# Tuning a minibinder against an Enterobacterales HD family hydrolase

The target is an HD family hydrolase from Enterobacterales.

Target sequence: MSYIATTTNKHFYYLDVRIEDIDIQDIASGLANECRFNGLIDNFYSVAQHLVYVSYLVAPEYALEALLHDASEAYVKDLPSTISDAVNFADLMMLATEKRDLEIDVGSNWLMLDDIPESDFVVNPLTPPQAKSMFLRRFYELCKGKING

Starting binder: NSSEARKLFILFLPLQARVVRYLYKNPNVSKEELVKVIKDIFKDIFEDNGFPDLVLSDDAAEMLVDIFMDDGDIDDEEAFEKLEKAFKEMLQ

Folding the sequences together gives this model.
Amino acid sequence: MSYIATTTNKHFYYLDVRIEDIDIQDIASGLANECRFNGLIDNFYSVAQHLVYVSYLVAPEYALEALLHDASEAYVKDLPSTISDAVNFADLMMLATEKRDLEIDVGSNWLMLDDIPESDFVVNPLTPPQAKSMFLRRFYELCKGKING
Amino acid sequence: NSSEARKLFILFLPLQARVVRYLYKNPNVSKEELVKVIKDIFKDIFEDNGFPDLVLSDDAAEMLVDIFMDDGDIDDEEAFEKLEKAFKEMLQ
């Protein structure tokens, strides 16, 4: 049986009977119902939709990392993570695009966006079910291509 | 507690992403080499996230490698279902 061990050679067995309630569907649903820019926009715009856009703004080898870099936001707030520079730059590109299209803080410059280009995307916010479907489709697309080699 | 189980499961996602990136950069990697790489990636991620004592066993690493390197005719969703099931079994 495959298992995780401790450094003292004990087998790690997590006996919480609720483990099967955790899956990618629940993560996708949480991200699709998490609003970006809460309090700054009149419309709902999800983290899930943002992540799909960011996954398209990097080279293919970084795409899954980009899609998943905020996945912990569905379950665990403020979890530390290290992300590739390419993903961080794409995230800023998408932030600049979202500020433009969602008319966030109009007339004010955000210093972190100096010298950051906007992407070619035009942001039209999706409903939570649409964003969930878009996220899952992108996720599965990236898993098969890499698993199949 | 269920919060800890969710944290453990969530950490397999960045693991998957880093393994996928490694495979893109090293398309001819052997199964034996990838077993070593997956164990190192697991250790790095779990140490950084509050589980410094966890080690992926050779058997668990081999199971994941077999799934990642499977070139069968399965669709996208089925491929991830195998990975998700494996991740959950390692926590049971």

Every structure and binding outcome here was computed, not measured.

## The target's N-terminal segment and the binder's helix 3

M63F in the binder strongly disfavored predicted binding, so the starting sequence remained the working design. M63, in helix 3, had rested against target S2, whereas the mutant could not be placed reliably on the target. A rigid ring may not fit where flexible methionine did.

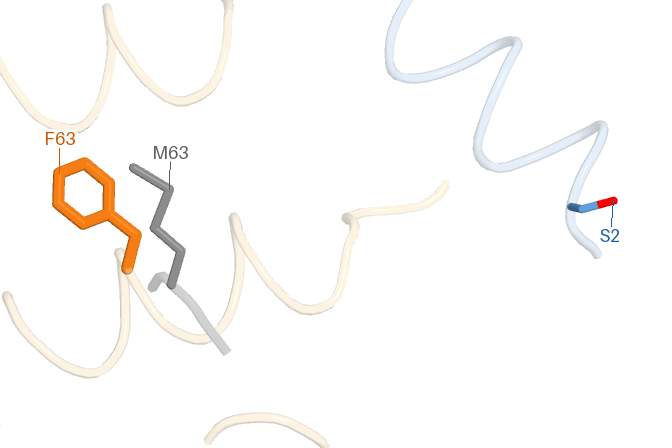
Binder M63F beside target S2, with the old side chain gray, the new one orange and target residues blue. Dashes in these pictures mark polar contacts in a single prediction; the text goes by what most predictions agree on, which may be fewer bonds.

The predicted outcome for V55Y was a large loss, and it was dropped. Binder V55, in a loop, had formed a backbone hydrogen bond with target A5 and touched both A5 and T7. The mutant had no dependable binding mode. Valine suits an extended backbone, and the much larger tyrosine may have crowded this pairing.

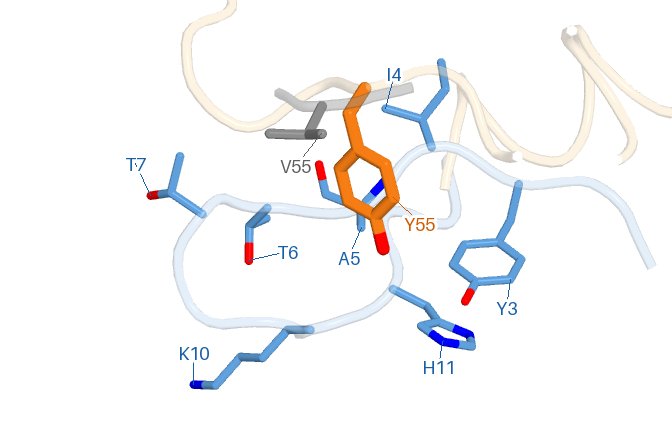
V55Y laid onto the earlier design's pose, near target Y3, I4, A5, T6, T7, K10 and H11.

## Helices 1 and 4 against the target's helical face

In the L83R mutant, modelled binding was far weaker than in the working design, so leucine stayed. Binder L83, in helix 4, had made a hydrophobic contact with target I147, and with arginine the complex became uncertain. A long, charged side chain was probably a poor partner for that nonpolar surface.

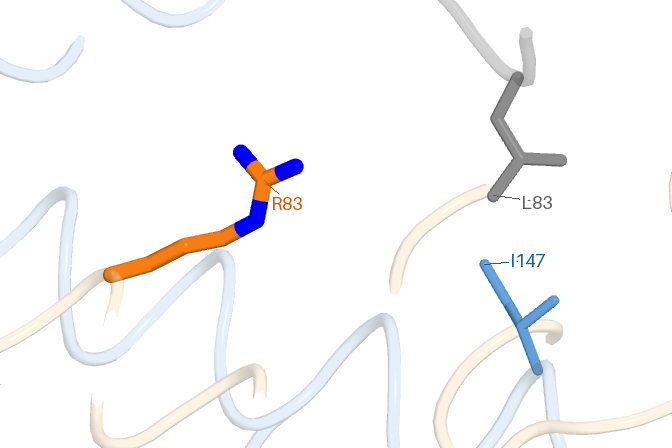
L83R laid onto the earlier design's pose, beside target I147.

V20E, in the binder's helix 1, strongly disfavored predicted binding and was discarded. Valine had sat against target L64 and K146, but the mutant found no convincing placement. Although a nearby lysine might seem to invite glutamate, the cost of stripping water from a carboxylate beside leucine likely outweighed any attraction.

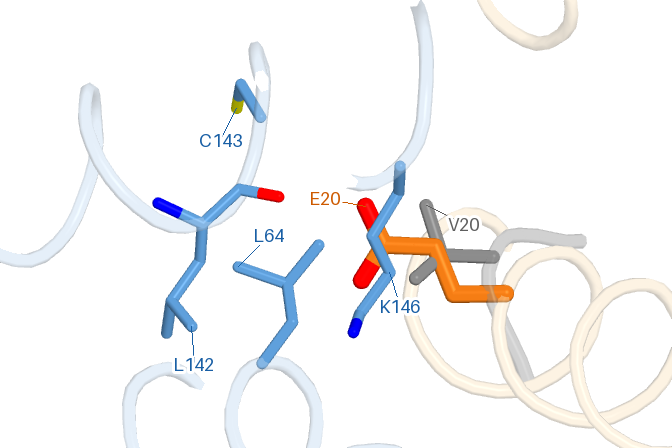
V20E laid onto the earlier design's pose, near target L64, L142, C143 and K146.

For E77A, the computed result was a loss, and glutamate was retained. Binder E77, in helix 4, had leaned on target Y140, which alanine only grazed. The shorter side chain apparently left too much of the ring uncovered.

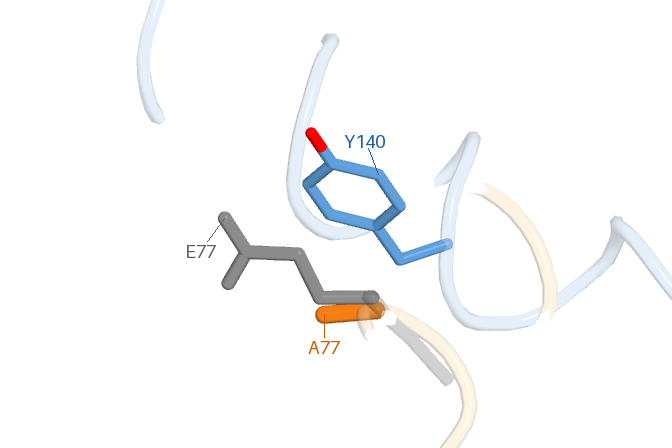
Binder E77A beside target Y140.

With R6Q, predicted binding was about as strong as in the working design, and the mutation was not adopted. Glutamine at this helix 1 position kept arginine's contacts with target I22 and Y75, suggesting that the positive charge was dispensable. Elsewhere, binder D76 gained a salt bridge to target K144, while binder A60 lost touch with target S2.

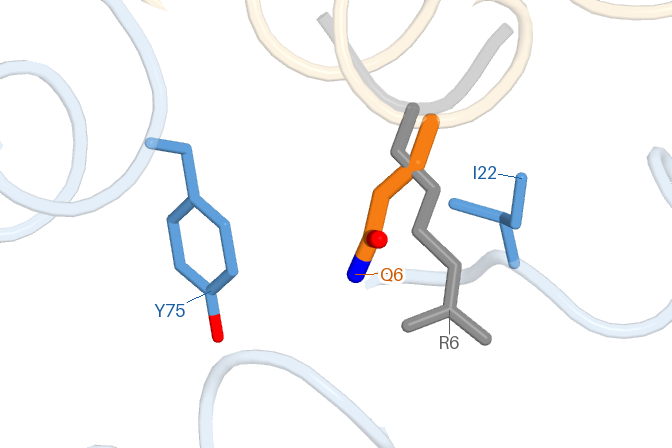
Binder R6Q beside target I22 and Y75.

## The binder's loop beside the N-terminal strand

L54F strongly disfavored modelled binding and was left behind. Binder L54 had nestled against target I4 and F12, and the mutant could not be docked with any certainty. Both side chains are hydrophobic, so shape was the likelier problem, with a flat ring fitting poorly into space suited to leucine.

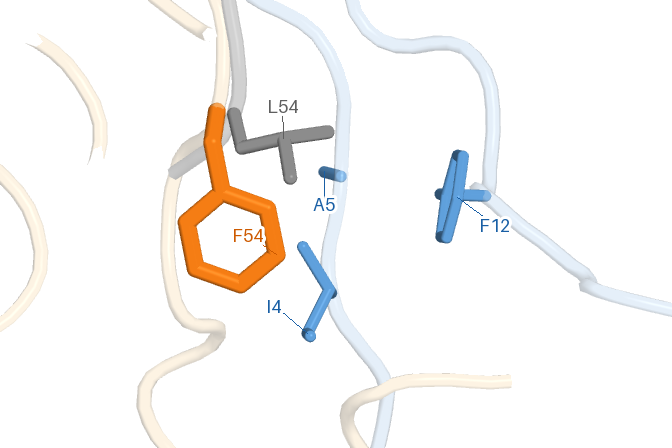
L54F laid onto the earlier design's pose, near target I4, A5 and F12.

## Helix 4 and the target's C-terminal region

The predicted outcome for F80Y was a gain, and this mutant became the working design. Tyrosine at binder position 80 kept phenylalanine's contacts with target I24, F139, Y140 and C143, and binder K7 picked up a contact with target L79. The ring still suited this aromatic, nonpolar patch, but no hydrogen bond appeared for the hydroxyl, so the contacts did not clearly explain the gain.

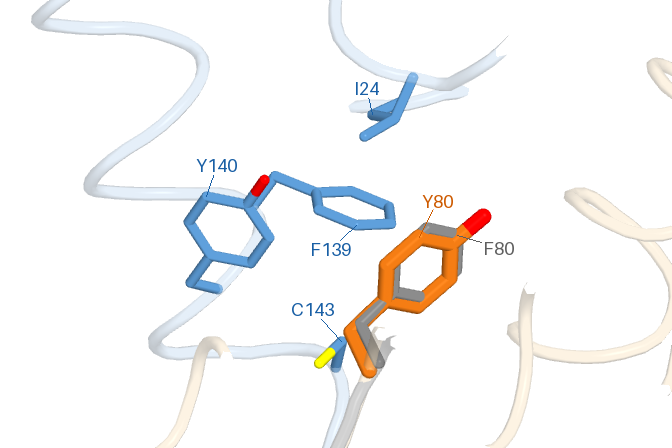
Binder F80Y among target I24, F139, Y140 and C143.

In the A79F mutant, computed binding was stronger than in the working design, and the mutation was carried forward alongside F80Y. Binder A79 had touched only target K144, while phenylalanine also reached C143, which binder Y80 no longer contacted. Binder Y24 gained a contact with target G145, and the backbone of binder I74 formed a hydrogen bond to target K144. The ring plausibly filled space that alanine had left open and helped settle this end of the target.

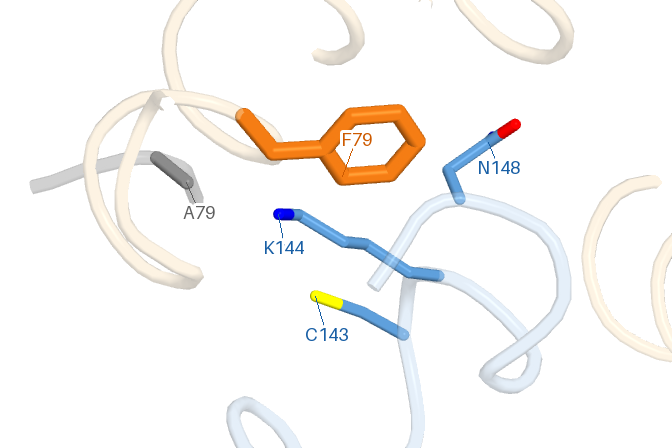
Binder A79F near target C143, K144 and N148.

## The margins of helix 1

L23N strongly disfavored predicted binding and was not kept. Binder L23 had merely brushed target I147, and asparagine made no lasting contact. The binder shifted, with its R6 losing target I22 and its F9 losing target D23 and I27. Leucine may have supported the binder's own fold, a role for which polar asparagine, a weak helix former, is poorly suited.

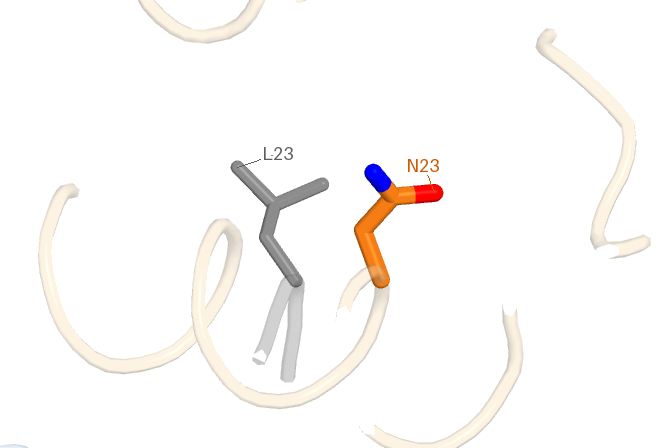
L23N with the old binder laid onto the new pose, and no target residue close enough to be drawn.

Against the working design, N1Q was a wash in the predictions, so asparagine stayed. The binder's first residue had no persistent target contact, and glutamine only skimmed target Y14. Swapping one amide for another at a loose chain end probably changed little.

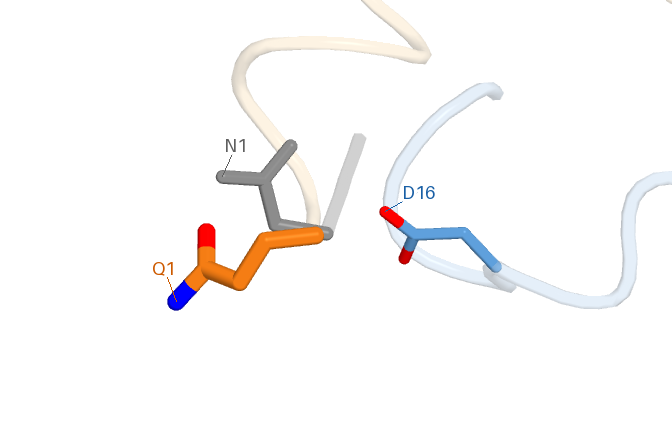
Binder N1Q near target D16.

## The acidic and basic side chains of helix 4

In the E77K mutant, modelled binding was about as strong as in the working design, which was left unchanged. Binder K77 lay against target Y140 just as glutamate had. Tolerance of the reversed charge suggested that the contact relied on the side chain's carbon stem.

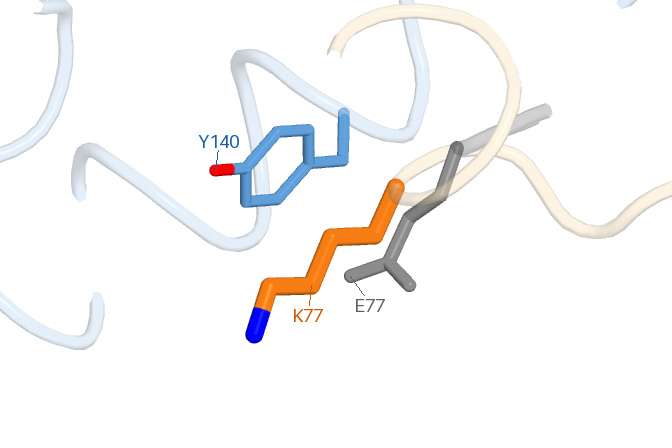
Binder E77K beside target Y140.

E77Q had an essentially neutral influence on predicted binding and was not taken up either. Glutamine also preserved the contact with target Y140. Acidic, basic and neutral side chains all served when long enough, so reach seemed to matter more than charge, although alanine had been tested on an earlier working design.

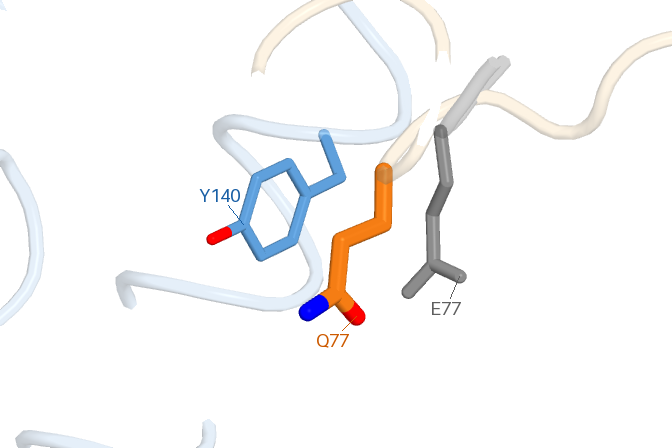
Binder E77Q beside target Y140.

The computed outcome for K88D was a large loss, and lysine was kept. Binder K88 had lain along target I19 and E20 and hydrogen bonded to the backbone of target I22. Aspartate still touched I19, but lost the hydrogen bond and brought a negative charge close to E20. Binder F9 and L13 also lost their contacts with target I27 and L68, respectively. Charge repulsion and the missing hydrogen bond may together have loosened the wider interface.

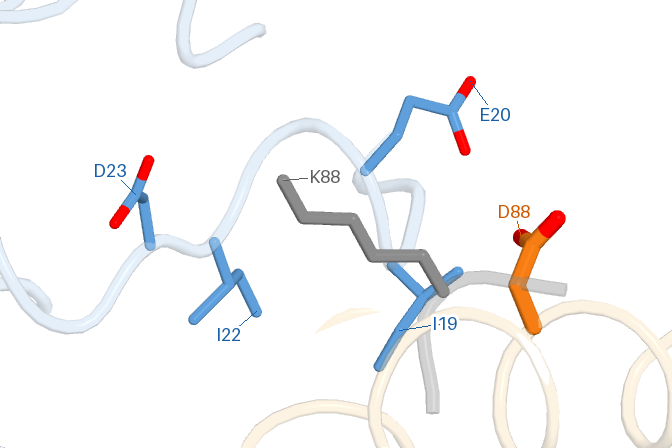
Binder K88D near target I19, E20, I22 and D23.

## Helix 1 away from direct contact

With L11V, predicted binding was far weaker than in the working design, and leucine remained. Neither side chain at binder position 11 held a consistent contact with the target, so the contacts did not explain the result. One possibility is that valine, which branches close to the backbone, destabilized helix 1.

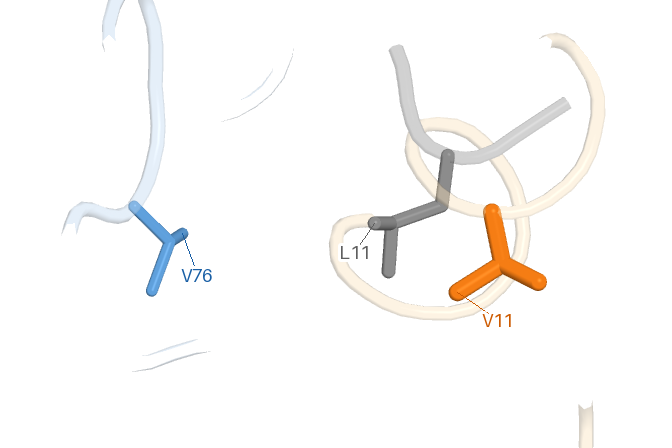
Binder L11V near target V76.

## What this target wants from a binder

The best design overall was F80Y+A79F. Its predicted binding was far better than that of the start, and its interface was modelled with confidence.

Final binder: NSSEARKLFILFLPLQARVVRYLYKNPNVSKEELVKVIKDIFKDIFEDNGFPDLVLSDDAAEMLVDIFMDDGDIDDEEFYEKLEKAFKEMLQ

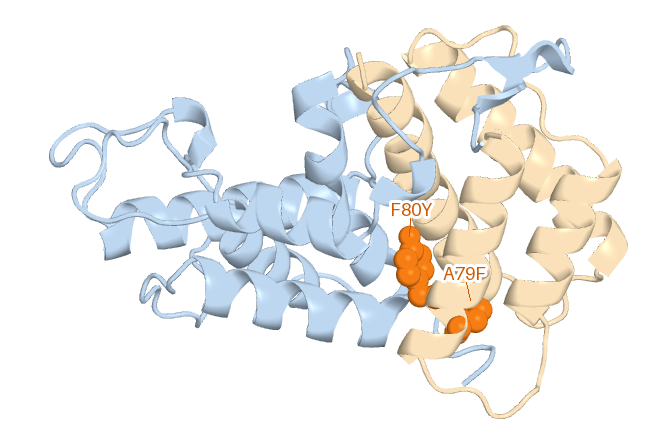
The final complex, with the target pale blue, the binder pale orange and the side chains changed from the start as orange spheres.

The predictions favored an interface carried by binder helices 1 and 4. On helix 1, F9, I10, L13, A17 and V20 supplied nonpolar surface against target residues including I22, I27, L64, L68 and Y75. Binder R21 formed a salt bridge with target E65, and binder K25 hydrogen bonded to target Y62. Of these binder positions, only 20 was mutated, and it did not tolerate glutamate.

On helix 4, the predictions favored aromatic rings at 79 and 80, with phenylalanine against target C143 and K144 and tyrosine against target I24, F139 and Y140. They also favored a long side chain of any charge at 77 and a lysine at 88, which reached the target's backbone beside the acidic E20. Binder position 6 accepted arginine or glutamine, and position 1 either amide.

The predictions argued against charge at the hydrophobic binder positions 20 and 83, alanine at 77 and aspartate at 88. Aromatic replacements at 54, 55 and 63 also fared badly in the starting design, though of those positions only V55 still contacted the target in the final model. Binder L11 and L23 were best left as leucines, a reminder that residues with little or no target contact could still matter greatly to predicted binding.